# Designing a minibinder for a wheat pentacotripeptide repeat

How can a small protein cover a greasy helical surface while accommodating the charged side chains beside it? Burying hydrocarbon is favorable only when the shapes fit, and nearby charges need water or a partner. That is the problem posed by our target, the pentacotripeptide-repeat region of a PRORP domain-containing protein from durum wheat.

Target sequence: MNVKFDITIVNIIIGAFYRVERNQEAKDLFAAIPANGLVPNVVTYTIMMTNLIKEGSVEEADNLFLSMEKSGCTANSCLLNHIIRRLLEKGEIVKAGNYMSKVDAKSYSLEAKTVSQLISLFSRKGKYREHIKLLPTKYQFLEEAATVE

Starting 70-residue binder: MSEGKKIALEKLKRFLEIVEEMNRENPDFLDQADLEAVRSALENYDEESLGTLFWAYRIVKAIYEERKAQ

The two are predicted to dock like this:
């Protein structure tokens, strides 16, 4: 019985190239997916977008998100949470807030890891405490969630 | 086996050799579960996937050979 070499294996290889900092080769693999009879899936876009953000190409990641949705590939909770966490690591608070609003719009939830990151960053002693007003209003109560012990 | 299938099998074997060697040189490249998934897919391909495999192979081979030339 033949096991299909499919988008899952391509995703693994794209991720591997990013892990060893061969970013252009990962981008070349991604760009050639449709011409080779495969369709990028939400995991493909998650890998690409998170790594674009890590390298500082935040606008390119936003453009890729739009392209993903135009192609009919709908963002899921996992993708949105990964993107939010990477944007927060880069200090892109307004953009992270925009993706948090997309989580709400789709009736998803922030993952525990994402919530923990937000509490850590925006609590009273958090790195971004002074910037909490840049988050969507519903999340500005995170300062009250600061752990007392 | 046709000449095209013999060429495909040779390229797939080489592809796996390169992936395994790159992983030996940099263990962060693929963890063990991902390495096994890649190995399984290459060893058990189907004809529907050959175009994609050859495309991926060409890029990976070029990267590997560039590193060896340095």
């Amino acid at each position: 019985m033949n096991v299909k070499f499919d988008i899952t294996i391509v995703n693994i290889i794209i991720g591997a190239f990013y892990r060893v900092e061969r970013n252009q080769e990962a981008k070349d693999l991604f760009a050639a997916i449709p011409a080779n009879g495969l369709v990028p899936n939400v995991v493909t876009y998650t890998i690409m977008m998170t790594n674009l953000i890590k390298e500082g190409s935040v606008e390119e990641a936003d453009n890729l998100f739009l392209s993903m949705e135009k192609s009919g590939c709908t963002a899921n909770s996992c993708l949105l949470n990964h993107i939010i966490r990477r944007l927060l690591e880069k200090g892109e608070i307004v953009k992270a807030g925009n993706y948090m609003s997309k989580v709400d719009a789709k009736s998803y939830s922030l993952e525990a890891k994402t919530v923990s990151q937000l509490i850590s960053l925006f609590s009273r002693k958090g790195k971004y405490r002074e910037h909490i007003k840049l988050l969507p209003t519903k999340y500005q109560f995170l300062e009250e969630a600061a752990t007392v012990e | 086996m046709s000449e095209g299938k013999k060429i495909a099998l040779e390229k797939l074997k080489r592809f796996l050799e390169i992936v395994e060697e790159m992983n030996r040189e940099n263990p962060d490249f693929l963890d063990q579960a991902d390495l096994e998934a890649v190995r399984s897919a290459l060893e058990n391909y189907d004809e529907e996937s050959l175009g994609t495999l050859f495309w991926a192979y060409r890029i990976v081979k070029a990267i590997y050979e560039e590193r060896k030339a340095q």

All structures and outcomes here are predictions and may not reflect real binding. Each mutant is compared with the baseline, the best design so far, which changes only when a mutant outranks it. Edits always refer to the binder.

## 1. L30F/E66I

What happens with an aromatic ring in the loop and isoleucine replacing an acid in helix 3?

Result: The mutant ranks lower. Neither it nor the starting design docks reliably, so contacts cannot explain the drop or separate the edits.

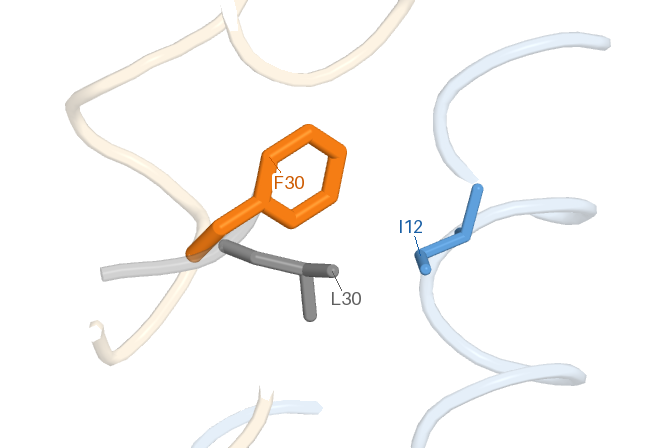
L30F near target Ile12, with the old binder overlaid on the new pose (old side chain gray, new orange, target blue). Throughout, dashed lines are the polar contacts of just the one model drawn; only those that persist from model to model count as bonds in the text.

## 2. E66K

What does reversing the charge at position 66 do?

Result: The rank is essentially unchanged. The binder's placement remains uncertain, so this says little about charge pairing.

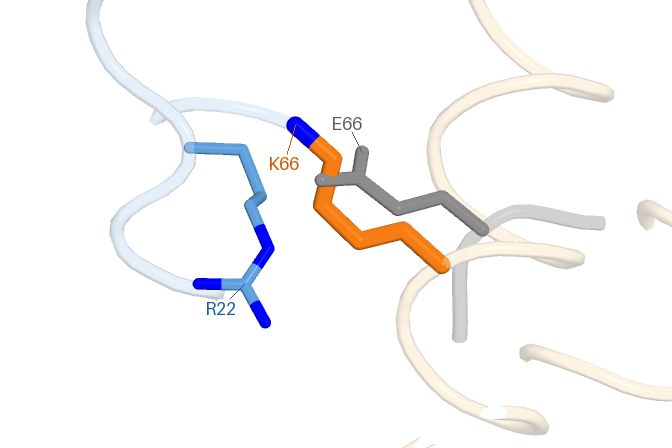
E66K near target Arg22.

## 3. E66T

And a small, neutral threonine there?

Result: The mutant is about as likely to bind as the baseline, by the model. Again, no dependable pose emerges.

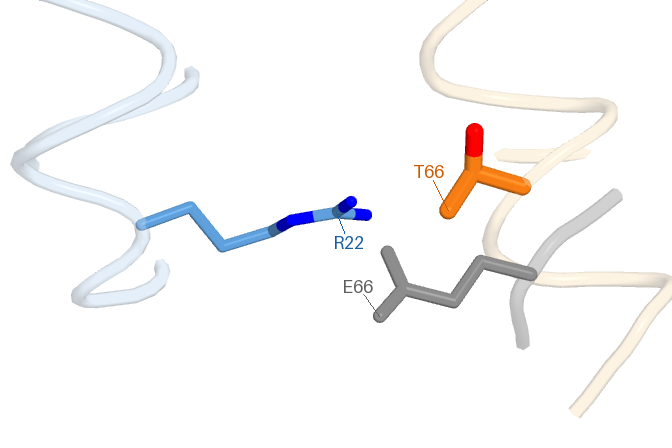
E66T near target Arg22.

## 4. F29Q

How does a polar amide compare with the loop's phenylalanine?

Result: It ranks lower. Glutamine offers less hydrophobic surface, but without a trustworthy pose the cause stays open.

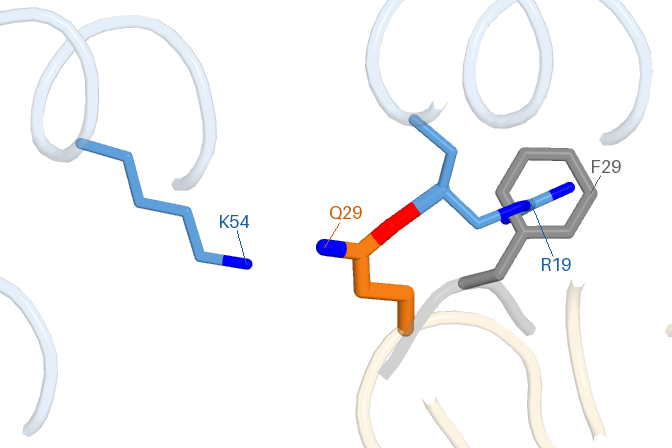
F29Q near target Arg19 and Lys54, with the old binder overlaid on the new pose.

## 5. W55L/I59A

What follows from shrinking two hydrophobic residues in helix 3?

Result: The modelled interface improves, and this becomes the baseline. A credible pose appears, with Leu55 against target Leu29 and Ala32, and Ala59 against target Phe17. Less bulk may let the helix settle closer, though neither edit can be credited separately.

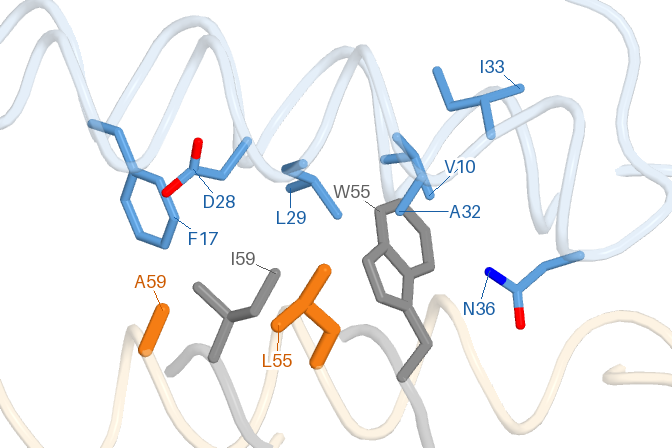
W55L/I59A with target Phe17, Leu29, Ala32 and their neighbors.

## 6. F29W

How does a larger ring fare in the loop?

Result: The mutant is less likely to bind, by the model. Binder Phe29 rests on target Ala16 and Val20, with its backbone hydrogen-bonded to Arg19. With tryptophan the pose becomes unreliable, perhaps because the double ring fits poorly.

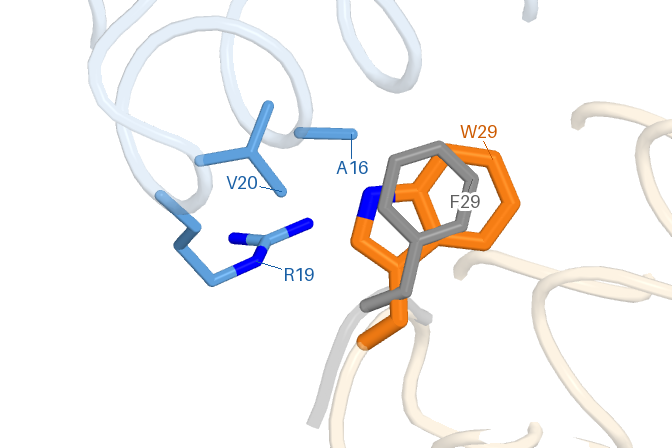
F29W overlaid on the earlier pose, beside target Ala16, Arg19 and Val20.

## 7. L53I

Does it matter where a helix 3 side chain branches?

Result: The mutant ranks far higher and is the new baseline. Binder Leu53 touched target Ile9; Ile53 meets Phe5, while binder Ser40 and Ala41 reach target Val3. Isoleucine branches nearer the backbone, which may seat the helices differently against this hydrophobic patch.

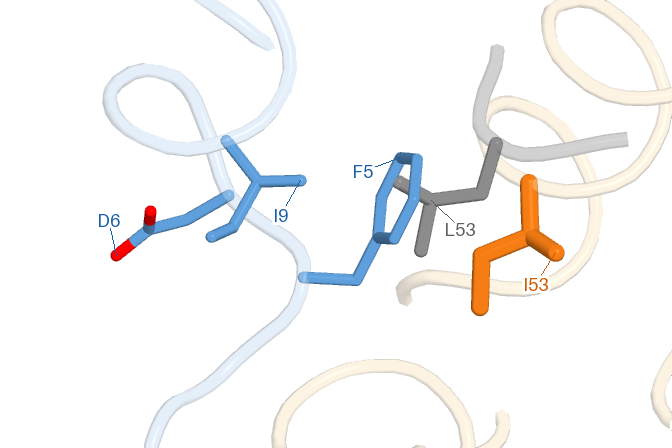
L53I with target Phe5, Asp6 and Ile9.

## 8. I63V

What about removing one carbon farther along helix 3?

Result: The modelled interface improves, so Val63 is carried forward. It keeps isoleucine's contacts with target Phe17 and Glu25 but leaves Arg22. Binder Phe15 moves from target Phe5 to Ile9, joined by binder Val38. Binder Asn26 gains target Val20, and the Val3 contacts go. The shorter side chain seems to allow a resettling.

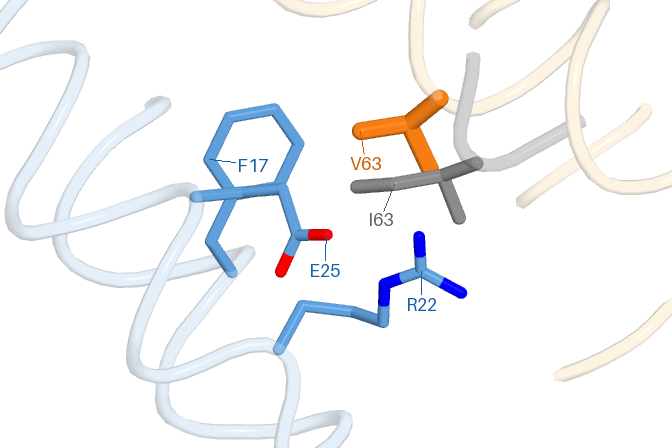
I63V with target Phe17, Arg22 and Glu25.

## 9. R67M

What if methionine replaces an arginine near the binder's end?

Result: The rank falls sharply, and the pose becomes uncertain. Binder Arg67 only grazes target Arg22, so its direct contact does not explain the loss.

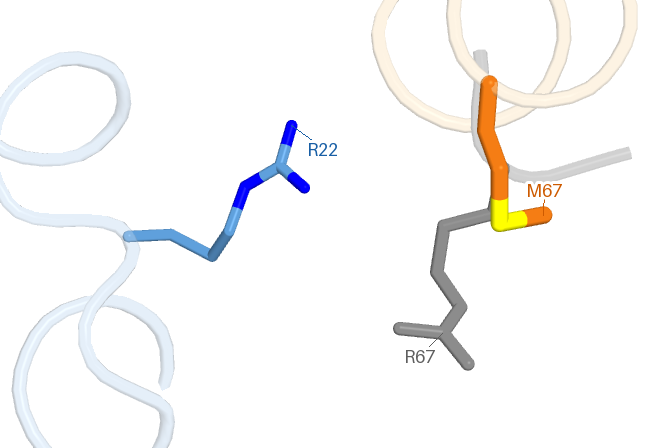
R67M overlaid on the earlier pose, beside target Arg22.

## 10. N26I/L42F

How does added hydrophobic surface in the loop and helix 2 play out?

Result: The mutant is much less likely to bind, by the model. Ile26 touches target Val20 as asparagine did, and position 42 trades a glancing contact with target Ile9 for one with Phe5. Binder Phe15 and Val38 leave Ile9, and binder Leu30 leaves target Ala16. New contacts with target Phe5 and Val3 apparently fail to compensate. Either edit could be responsible.

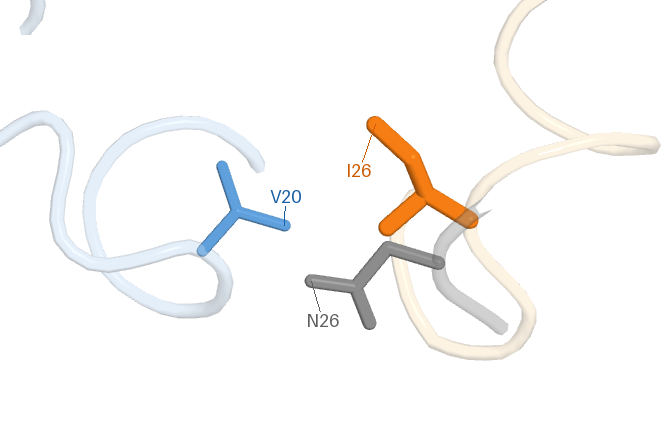
N26I beside target Val20.

## 11. A59I/V63I

What happens when both starting isoleucines return to helix 3?

Result: The modelled interface deteriorates greatly. Both still touch target Phe17, but position 59 exchanges target Leu29 for Glu25, and position 63 exchanges Glu25 for Arg22. The binder shifts, breaking the salt bridge from its Asp34 to target Arg19. Together, the larger side chains probably crowd this face.

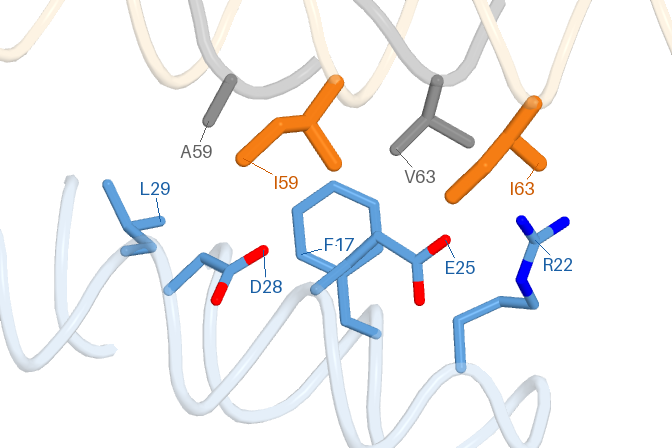
A59I/V63I with target Phe17, Arg22, Glu25, Asp28 and Leu29.

## 12. F29Y

What difference does a hydroxyl on the loop's ring make?

Result: The mutant ranks far lower. Tyr29 retains target Ala16, Val20 and the backbone bond to Arg19, but loses Phe17. Binder Asn26, Thr52 and Ile53 also shed contacts. Given the glutamine and tryptophan results, this spot seems to prefer a wholly nonpolar ring of phenylalanine's size.

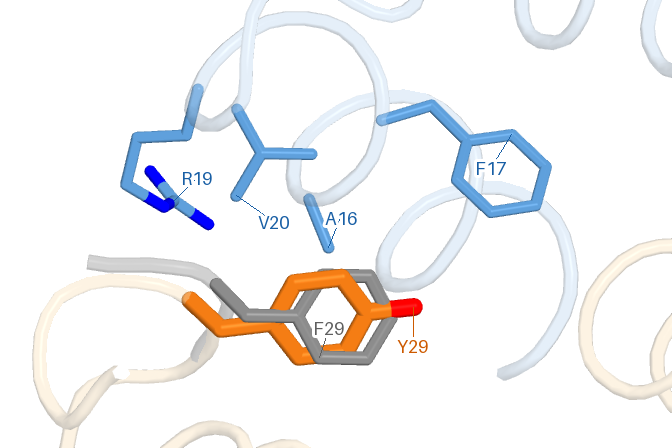
F29Y with target Ala16, Phe17, Arg19 and Val20.

## 13. E66Y

How does tyrosine at position 66 fare in the current baseline?

Result: Binding is much less likely, by the model. Binder Glu66 forms a salt bridge with target Arg22, despite lying near the like-charged Glu25. Tyrosine merely leans on Arg22, and binder Phe15 and Val38 leave target Ile9. The charge pair probably matters once the binder docks; the tolerated lysine and threonine came before any reliable pose.

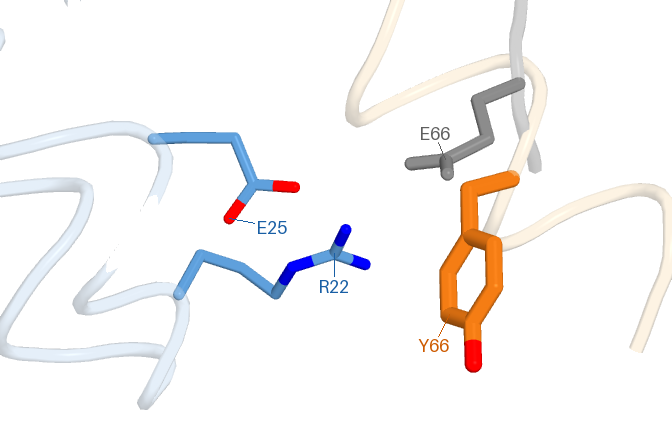
E66Y with target Arg22 and Glu25.

## 14. D28E

What comes of lengthening an acid in the loop?

Result: The rank holds about level, and the baseline stays. Both residues hydrogen-bond to target Arg19 through the binder's backbone, which plausibly makes side-chain length unimportant.

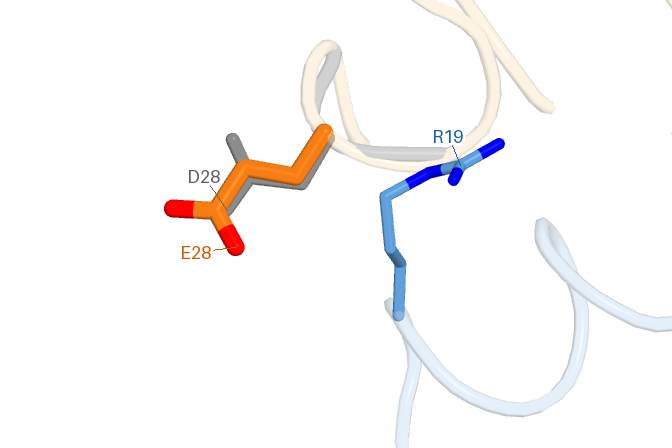
D28E beside target Arg19.

## 15. F29Y/V60L

What if the loop tyrosine comes with a longer residue in helix 3?

Result: The modelled interface deteriorates severely. No reliable pose remains, whereas baseline Val60 sits on target Ile13 and Phe17. F29Y alone already caused a large drop, so leucine's share is unclear.

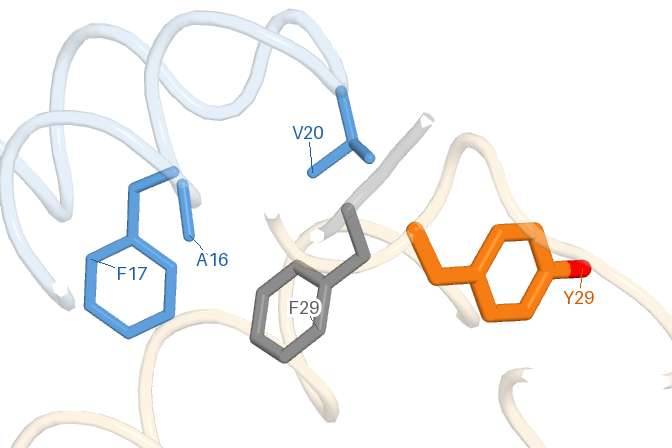
F29Y overlaid on the earlier pose, beside target Ala16, Phe17 and Val20.

## 16. V38W

How does tryptophan in helix 2 compare with valine?

Result: It ranks much lower. Trp38 adds target Ile13 to valine's partners, Ile9 and Ile12. However, binder Phe15 loses Ile9, and binder Ala56 loses target Ile9 and Val10. The ring may gain its contact by displacing its neighbors.

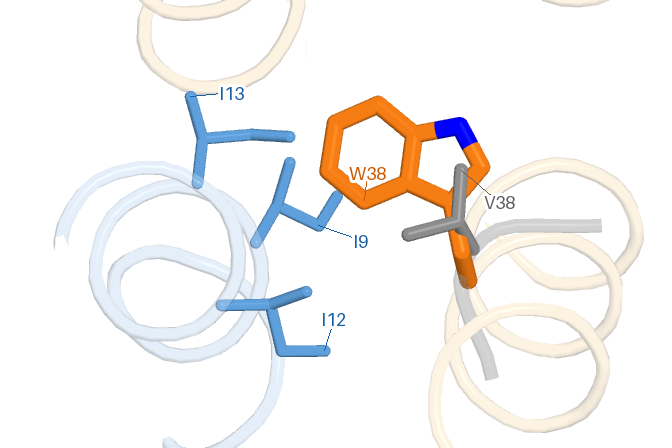
V38W with target Ile9, Ile12 and Ile13.

## 17. R67E

What does a negative charge at position 67 do?

Result: The mutant is far less likely to bind, by the model. Glutamate might be expected to attract target Arg22, yet the pose becomes unreliable, as with methionine. Binder Arg67 may support its own helix, perhaps by pairing with nearby acids, but the contacts give no answer.

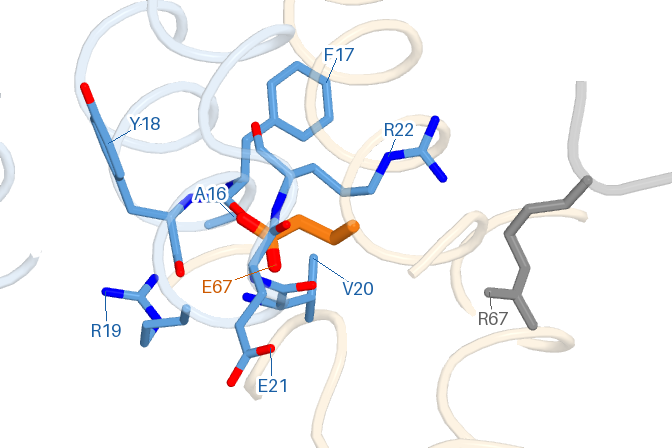
R67E overlaid on the earlier pose, beside target Ala16 through Arg22.

## 18. V63W

And tryptophan at position 63?

Result: The mutant ranks lower. Trp63 keeps target Phe17 and trades Glu25 for Val20 and Arg22. Binder Val60 loses Phe17, and binder Thr52 loses target Leu38. As with isoleucine, extra bulk here appears to hinder the helix's fit.

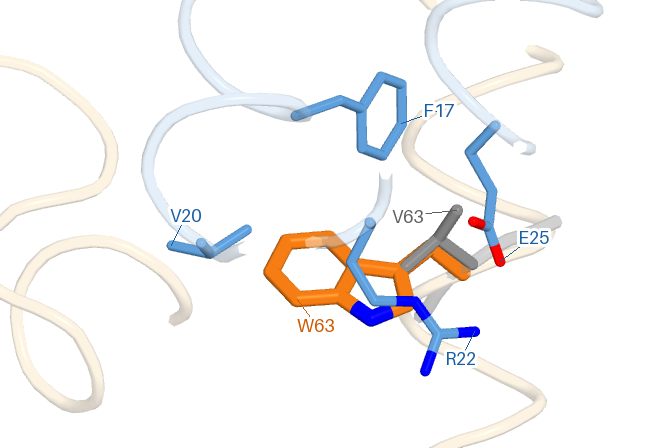
V63W with target Phe17, Val20, Arg22 and Glu25.

## 19. A56F

What happens when a ring replaces alanine in the middle of helix 3?

Result: The modelled interface is about as good, so Ala56 stays. Alanine touches target Ile9 and Val10; phenylalanine reaches Phe5, Val10, Ile13 and Leu29. Binder Ala41, Leu42 and Thr52 gain contacts while Phe15, Asn26 and Phe29 lose some, and these changes may cancel.

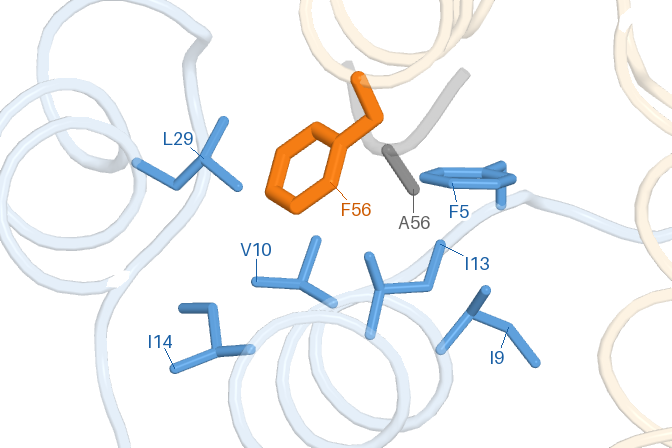
A56F with target Phe5, Ile9, Val10, Ile13, Ile14 and Leu29.

## What this target wants

The best design is mutant 8, carrying L53I/W55L/I59A/I63V. It ranks far above the start, and its interface is predicted with confidence.

Final sequence: MSEGKKIALEKLKRFLEIVEEMNRENPDFLDQADLEAVRSALENYDEESLGTIFLAYRAVKAVYEERKAQ

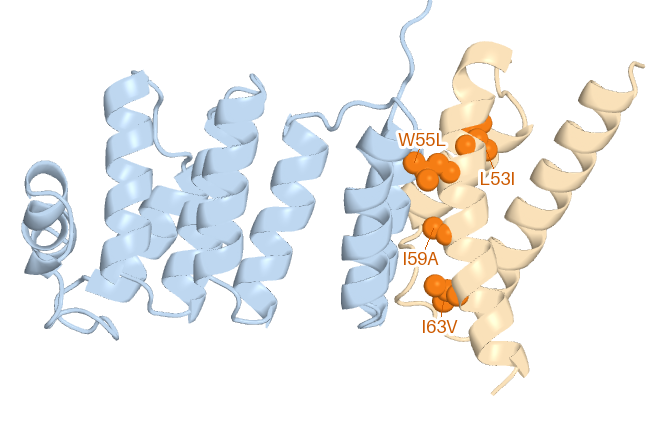
The final complex, with the target pale blue, the binder pale orange and the changed side chains as orange spheres.

The predictions favor compact hydrophobic residues along binder helix 3. Ala59, Val60 and Val63 gather around target Phe17, while Leu55 covers target Leu29, Ala32, Ile33 and Asn36. Binder Ile53 shares target Ile9 with Phe15, Val38 and Ala56. In the loop, they favor phenylalanine at position 29, against target Ala16, Phe17 and Val20.

Around this core, they favor keeping the binder's acids Asp34 and Glu66, paired with target Arg19 and Arg22, and keeping binder Arg67, although its role is unexplained. Position 28 accepts either acid, and position 56 tolerates a ring without gain.

The changes to avoid, by the model, are extra bulk at 38 or 63, isoleucines at both 59 and 63, and polar or larger replacements for Phe29. A side chain that touches more of this target can still disturb the fit around it.